Designing a minibinder against a MarR-type protein

The starting design is a 65-residue, arginine-rich minibinder with two helices, and it has no reliably predicted way of sitting on its target, an HTH marR-type domain-containing protein from Cellulomonadaceae. All structures and binding outcomes here come from computation, and none has been measured.

Target: MGTALSQLIGPLRRGIHRVSRADDVSARVTGSQVAERHVTEPQIEVLRLLASGGAAWSTGTLAVRLDLAPSTLSNLLKAMERGGLITRTRVVDDQRRVDVAVQESGLEALRRHDAHVAHVLDGYLAGLSEHDRDALERALPALARLTDALGGASAGSR

Starting design: MRRKLARVIVMFLYAFDRLERFRRRARRFRRRSGDPGLDRELREHDRRFLESFRERFRRELRAAR

This is the structural model for those sequences.
Amino acid sequence: MGTALSQLIGPLRRGIHRVSRADDVSARVTGSQVAERHVTEPQIEVLRLLASGGAAWSTGTLAVRLDLAPSTLSNLLKAMERGGLITRTRVVDDQRRVDVAVQESGLEALRRHDAHVAHVLDGYLAGLSEHDRDALERALPALARLTDALGGASAGSR
Amino acid sequence: MRRKLARVIVMFLYAFDRLERFRRRARRFRRRSGDPGLDRELREHDRRFLESFRERFRRELRAAR
């Protein structure tokens, strides 16, 4: 069971991402507003990390989680700050530390991205039988508990 | 119903992928660094991620209208 699940999730996520991106390219023809609507995939990954904690991330923790060289992360964050998606704040009493926090426009961009991916996936779900859709719905609570258990060592300490 | 299902599936896939990536990176990080302050911050972010995910997941399951 575990090997099968692990081997399925990666390709499924990549497949959904691929078809969602193809759909976005088709939609980009309509105007200059595309740049604000279509944040880059690296920017989405930053926004997703920032949204998950509710607190500011240091640039150090972001670099580790994103597996990025410091200069690459710095350029990425600079572009996102210019776009109004995040703020960067130097922590004076902790020497050279820079904290990063998401702005509401960043959360909106993330929500739009996730809604678009869900919309594309919904089209593929419509092609499944009612039996298969129902099986997926019944599985969701168990999958949520599995995700929680995978983080259990961290969640077990207060 | 289909829209709710798609949203929850997407949230689950990103959550699972993030946890798997964190495990791989934590392994490499321990071998190369050992900075206890940074490790503490990363564990705090993992804890907050789980709480945020639980709250969102419960909300999406309850939003059956």

Each variant is built on the running best and compared with it. Swaps always name binder residues, and the target's residues are marked as such.

Q: With no settled pose to supply contacts, what happens on making Leu13→Gln in the first helix and Leu42→Ser in the second?

A: The pair is expected to reduce affinity, and there is still no dependable pose. Both swaps give up hydrophobic surface, but no contacts are available to explain the result.

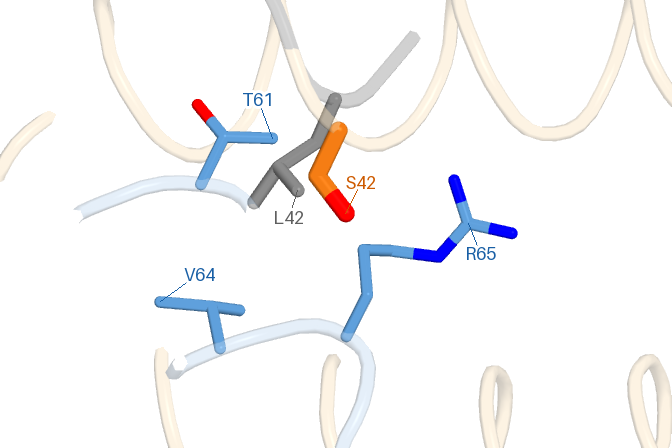
Leu42→Ser near target Thr61, Val64 and Arg65; in the close-ups, the old side chain is gray, the new one orange and the target's residues blue. The close-ups each come from a single predicted structure, whose polar contacts are dashed; some don't hold up in repeat predictions, and the text doesn't count them.

Q: Arg18, in the first helix, likewise has no known partner. What does Arg18→Leu do?

A: It is expected to enhance affinity, and it becomes the running best. The binder now settles into a pose, with Leu18 against target Leu49. A neutral, hydrophobic side chain probably suits this spot better than a positive one, especially with target Arg48 nearby.

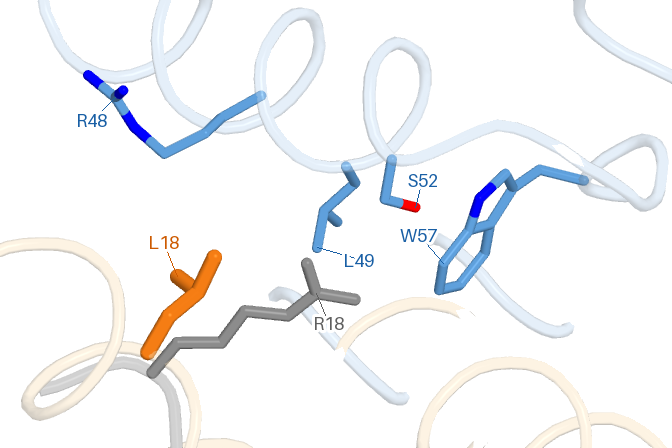
Arg18→Leu with target Arg48, Leu49, Ser52 and Trp57.

Q: In the first helix, Phe12 rests on target Ile9 and Leu143, while Arg23 hydrogen-bonds to target Ser154 and the backbone of target Leu150. How do Phe12→Lys and Arg23→Val fare?

A: Affinity is expected to fall, and the pose becomes uncertain. Lysine brings a charge to a hydrophobic patch and valine cannot make arginine's hydrogen bonds, so either could be responsible.

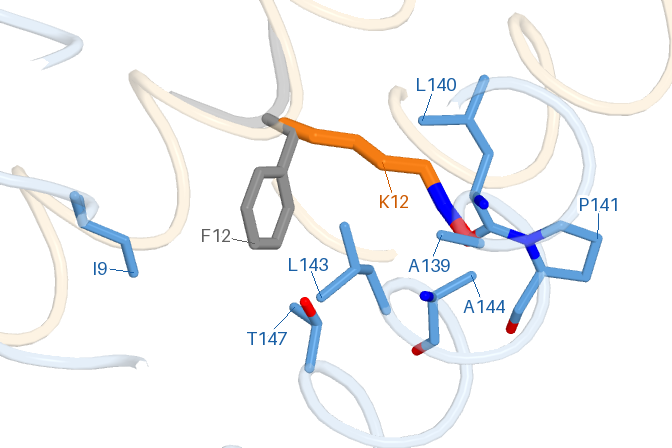
Phe12→Lys among target Ile9, Leu140, Leu143 and Thr147.

Q: Ile9 of the binder's first helix meets target Leu121 and Leu125. Leu42 lies against target Thr61, Val64 and Arg65, and its backbone hydrogen-bonds to that arginine. What follows from Ile9→Leu with Leu42→Pro?

A: They are expected to reduce affinity sharply, leaving no clear pose. Proline disrupts helices and is the likelier cause, though the change of shape at position 9 may also count.

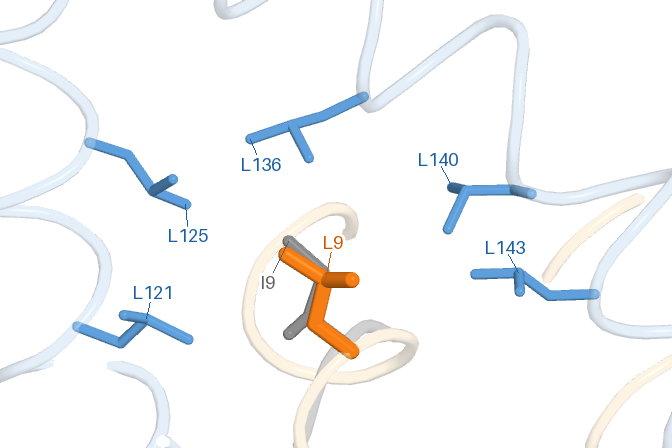
Ile9→Leu beside target Leu121, Leu125 and Leu136.

Q: Arg23 reaches target Leu150 and Ser154 through hydrogen bonds. What about Arg23→Gln alone?

A: Expected affinity is about the same, and the running best stays. Gln23 finds no lasting partner, and Leu18 comes away from target Leu49. Arg23's bonds seem dispensable, which points toward Phe12→Lys as the cause of the earlier loss.

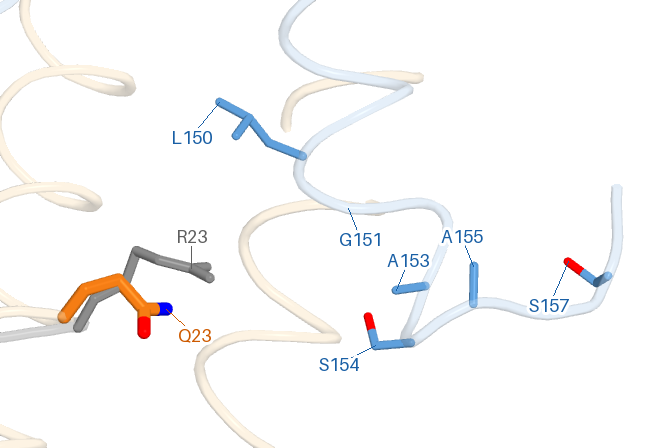
Arg23→Gln near target Leu150, Gly151 and Ser154.

Q: Met1, at the binder's tip, touches target Glu137, and Phe22 in the first helix covers target Leu49 and Arg65. What comes of Met1→Ser and Phe22→Thr?

A: Together they are expected to enhance affinity, and both carry forward. Ser1 only grazes target Glu137, and Thr22 keeps just target Arg65. His45 loses target Thr61, and binder Arg48 loses target Ala55. However, Arg2 gains packing, a salt bridge and a hydrogen bond with target Asp122. The smaller side chains may let the binder reseat itself, but their shares cannot be separated.

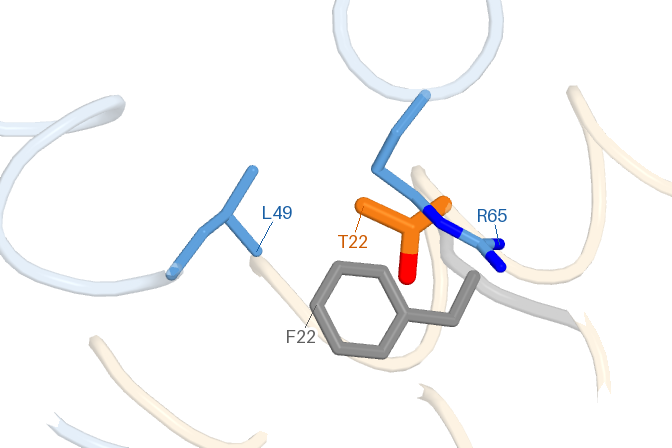
Phe22→Thr with target Leu49 and Arg65.

Q: Ala6, in the first helix, nestles among target Ala118, Leu121 and Asp122. Glu41, in the second, touches target Thr61 and pairs with target Arg97. What is the effect of Ala6→Gly and Glu41→Tyr?

A: Lower affinity is expected, with no firm pose. Glycine removes a packing methyl and loosens a helix, while tyrosine gives up a salt bridge. Either might explain it.

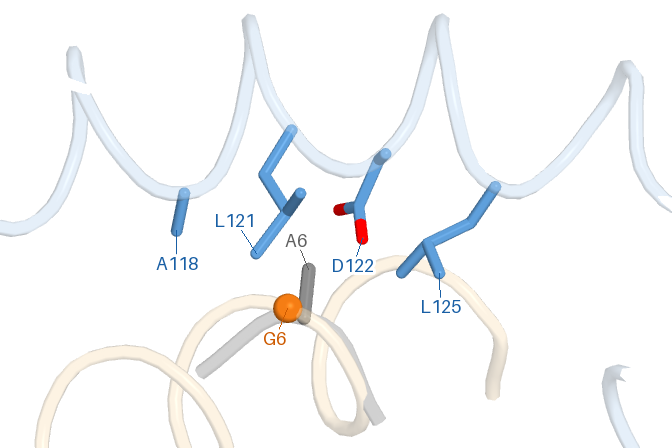
Ala6→Gly among target Ala118, Leu121, Asp122 and Leu125.

Q: At the same site, against target Ala118, Leu121 and Asp122, how does Ala6→Val do?

A: This swap is expected to reduce affinity. Val6 touches target Leu125 in place of alanine's three partners. Phe57 picks up target Thr147, but Arg2 loses its hydrogen bond to the backbone of target Asp122 and its hold on target Ala126 and Arg133. The branched side chain probably nudges the helix out of its seat.

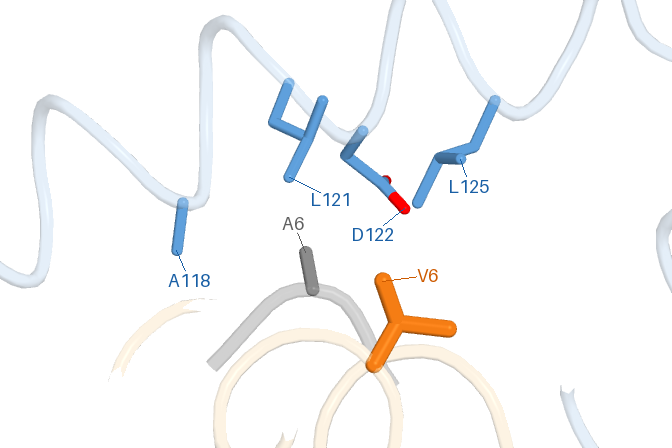
Ala6→Val among target Ala118, Leu121, Asp122 and Leu125.

Q: Thr22 and Leu42 both touch target Arg65, and Leu42 also meets target Thr61 and Val64. What do Thr22→Asp and Leu42→Tyr bring?

A: They are expected to reduce affinity, and the model no longer places the binder reliably. Aspartate could in principle pair with the arginine, but it forms helices poorly, and tyrosine may be too bulky for leucine's place. Neither effect is isolated.

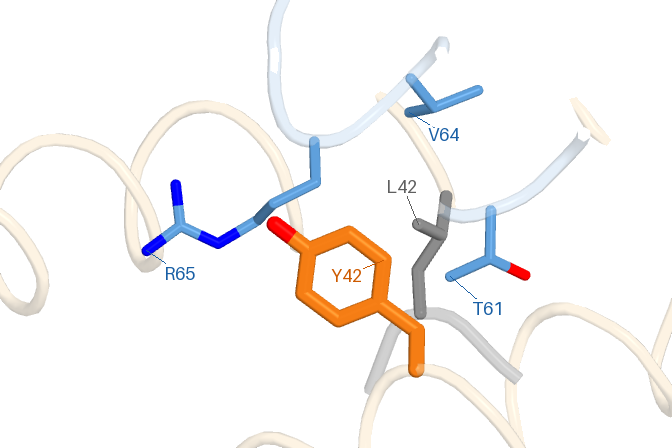
Leu42→Tyr beside target Thr61, Val64 and Arg65.

Q: What if Ala6→Ile replaces the methyl group that meets target Ala118, Leu121 and Asp122?

A: Affinity is expected to drop, and no trustworthy pose remains. Taken with valine, this suggests that the site has too little room for a branched side chain, even a hydrophobic one.

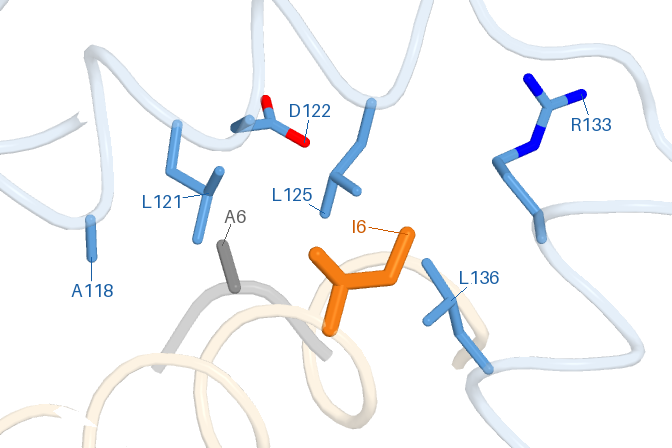
Ala6→Ile, with the variant overlaid on the earlier design's pose, near target Ala118, Leu121, Asp122 and Leu125.

Q: Leu61, near the end of the second helix, leans on target Leu140. What does Leu61→Val change?

A: Little change in affinity is expected, and the swap is not kept. Valine still reaches target Leu140, apparently well enough, although His45 loses a hydrogen bond to target Trp57.

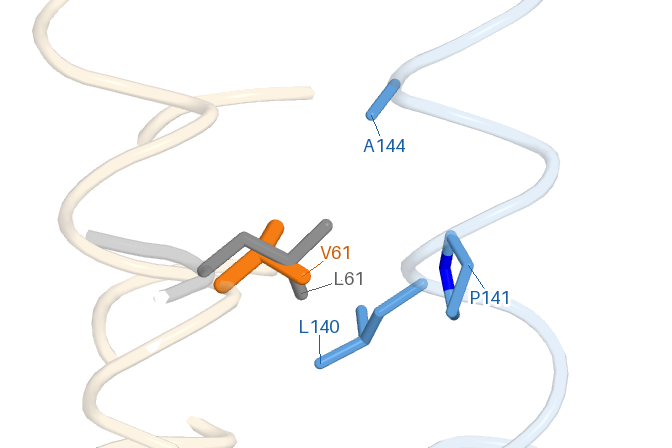
Leu61→Val near target Leu140, Pro141 and Ala144.

Q: Ala6 sits against target Ala118, Leu121 and Asp122, and Phe57 in the second helix lies on target Leu143 and Ala144. How do Ala6→Leu and Phe57→Met compare?

A: A large reduction in affinity is expected, and the pose is lost. Crowding at position 6 would fit the valine and isoleucine results, but losing the ring at 57 may add to the damage.

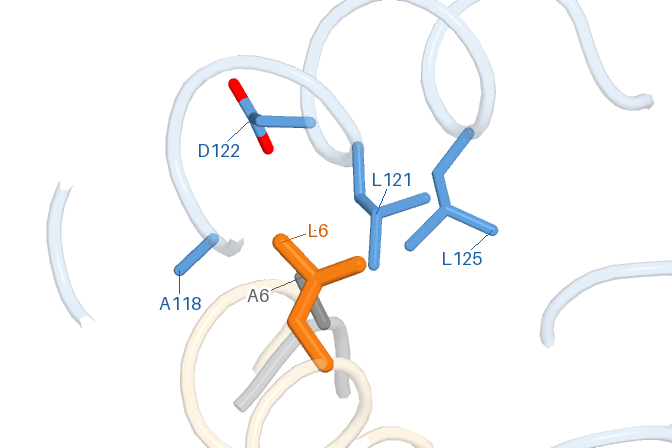
Ala6→Leu among target Ala118, Leu121, Asp122 and Leu125.

Q: Asp46, in the second helix, forms a salt bridge with target Arg65. The binder's own Arg65, its last residue, has no regular partner. What results from Asp46→Phe and Arg65→Tyr?

A: The variant is expected to reduce affinity. Phe46 touches target Ser154, and Tyr65 just brushes target Glu137. Tyr14 trades packing on target Val117 for a hydrogen bond to target His113, among other shifts. The missing salt bridge is the likeliest cause, though unproven in a double swap.

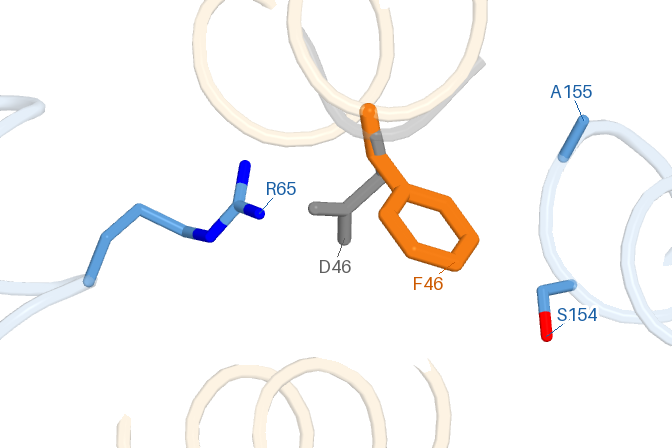
Asp46→Phe with target Arg65, Ser154 and Ala155.

Q: Arg21, in the first helix, pairs with target Glu45 but lies close to the like charge of target Arg13. Leu61 touches target Leu140. What is the outcome of Arg21→Phe with Leu61→Gln?

A: Affinity is expected to hold roughly steady, so neither is kept. Phe21 lies on target Arg65, and Gln61 skims target Pro141. Phe12 and Leu13 gain contacts while Tyr14 and Leu18 lose some. Removing an attraction and a repulsion together may simply balance out.

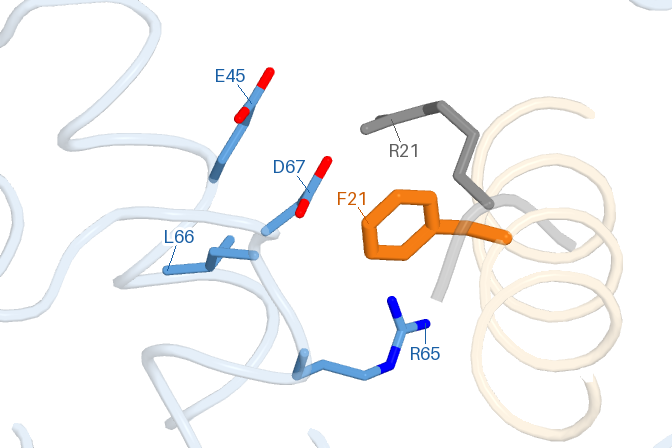
Arg21→Phe near target Glu45, Arg65, Leu66 and Asp67.

Q: Arg2, just before the first helix, makes a salt bridge and a hydrogen bond with target Asp122 and lies along target Leu125, Ala126 and Arg133. What does Arg2→Thr do?

A: It is expected to leave affinity about level, and it is set aside. Thr2 hydrogen-bonds to target Asp122 and touches target Leu125, while the backbone of Arg3 also bonds to that aspartate. These bonds may compensate, so a positive charge seems unnecessary here.

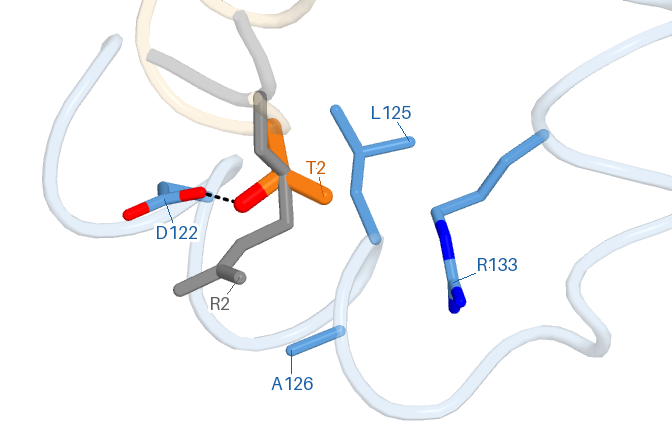
Arg2→Thr with target Asp122, Leu125, Ala126 and Arg133.

Q: Ser1 hardly reaches target Glu137, and Phe12 rests on target Ile9 and Leu143. What about Ser1→Leu and Phe12→Ala?

A: The two are expected to reduce affinity. Leu1 makes no more contact than serine, and Ala12 scarcely meets target Leu143. Phe16 and Leu19 pick up target leucines, but Arg2 leaves target Asp122 and nears the positive target Arg133. As with lysine, losing the ring at 12 plausibly matters, though the change at the tip may too.

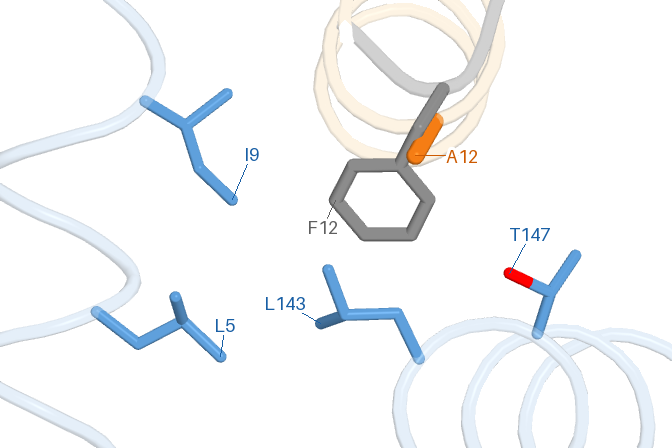
Phe12→Ala near target Leu5, Ile9, Leu143 and Thr147.

Q: Asp46 pairs with target Arg65. What happens with Asp46→Glu?

A: It is expected to enhance affinity greatly, and it becomes the running best. Glu46 keeps the salt bridge. Val10 gains target Leu121, Leu38 gains target Gly60 and Glu41 gains target Trp57, while His45 loses its bond to that tryptophan. Glutamate's longer reach and greater liking for helices may let the second helix sit better, though the contacts only partly explain so large a gain.

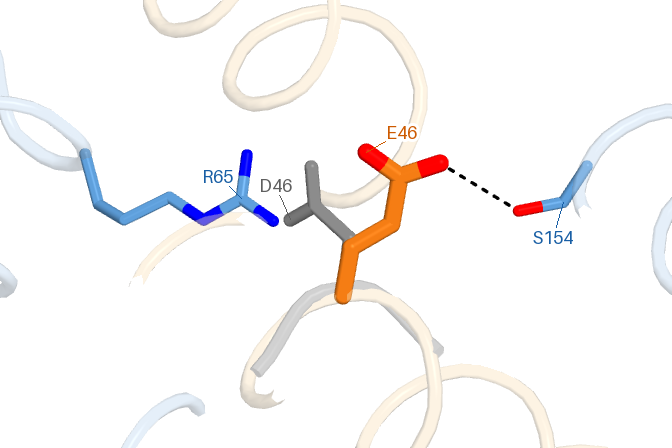
Asp46→Glu with target Arg65 and Ser154.

Q: Arg2 engages target Asp122, Leu125, Ala126 and Arg133. Arg25, in the first helix, hydrogen-bonds to the backbone of target Arg65 and touches target Leu66 and Asp67. How do Arg2→Phe and Arg25→Asn fare?

A: Enhanced affinity is expected, and both carry forward. Phe2 lies on target Leu125, Ala126 and Arg133, and its backbone bonds to target Asp122. Asn25 keeps the hydrogen bond and now packs against target Arg65, to which Thr22 also gains a bond. Leu5 and Val10 lose some contact with target leucines. Each swap removes a positive charge near a target arginine, which may help, but neither is tested alone.

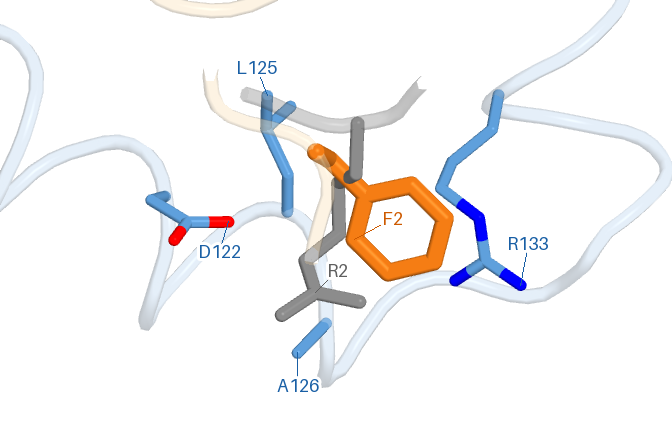
Arg2→Phe with target Asp122, Leu125, Ala126 and Arg133.

Q: Arg3, opening the first helix, touches target Asp122, and Glu44 in the second lies on target Trp57. What follows from Arg3→Gln and Glu44→Gly?

A: Affinity is expected to decline. Gln3 is left with a faint touch on target Asp122, and Gly44 has no partner. Leu38 loses target Gly60, and Glu41 loses target Trp57 and its bond to the backbone of target Ser58. Glycine may loosen this stretch of helix, although the swap at 3 could contribute.

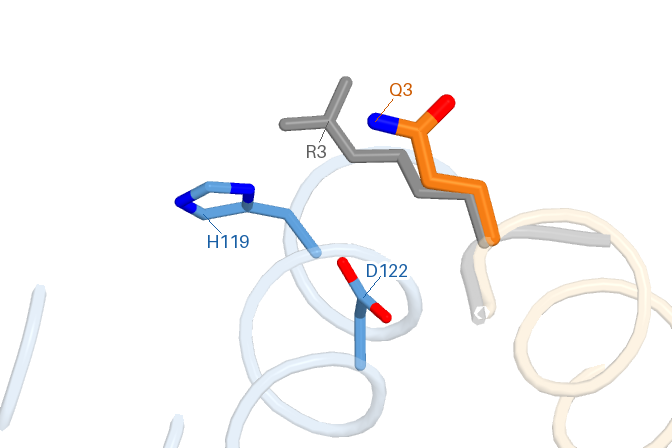
Arg3→Gln near target His119 and Asp122.

The overall best carries Met1→Ser, Arg2→Phe, Arg18→Leu, Phe22→Thr, Arg25→Asn and Asp46→Glu. It has a confidently modelled interface and is expected to bind far more strongly than the starting design.

Final design: SFRKLARVIVMFLYAFDLLERTRRNARRFRRRSGDPGLDRELREHERRFLESFRERFRRELRAAR

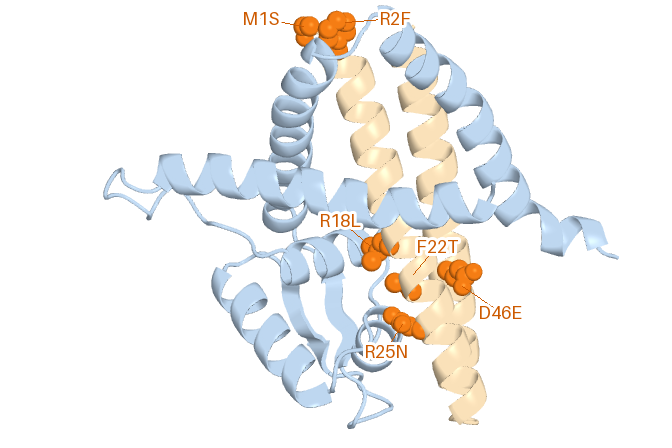
The whole final complex, with the target pale blue, the binder pale orange and the side chains that differ from the start as orange spheres.

The predictions favor a binder that lays hydrophobic side chains along the target's helices: Ile9 on target Leu121 and Leu125, Phe12 on target Ile9 and Leu143, Phe57 on target Leu143 and Ala144, and Leu42 on target Val64. The case for these rests on modelled contacts and double swaps. Single swaps give firmer support to a small alanine at 6, leucine over arginine at 18 and glutamate over aspartate at 46.

Around target Arg65, the predictions favor that glutamate along with small polar side chains at 22 and 25, while Glu41 pairs with target Arg97. Positions 2, 23 and 61 tolerate some change. The things to avoid are bulk at 6, a charged or tiny side chain at 12, loss of the acids at 41 and 46, and proline or glycine in helix positions that meet the target.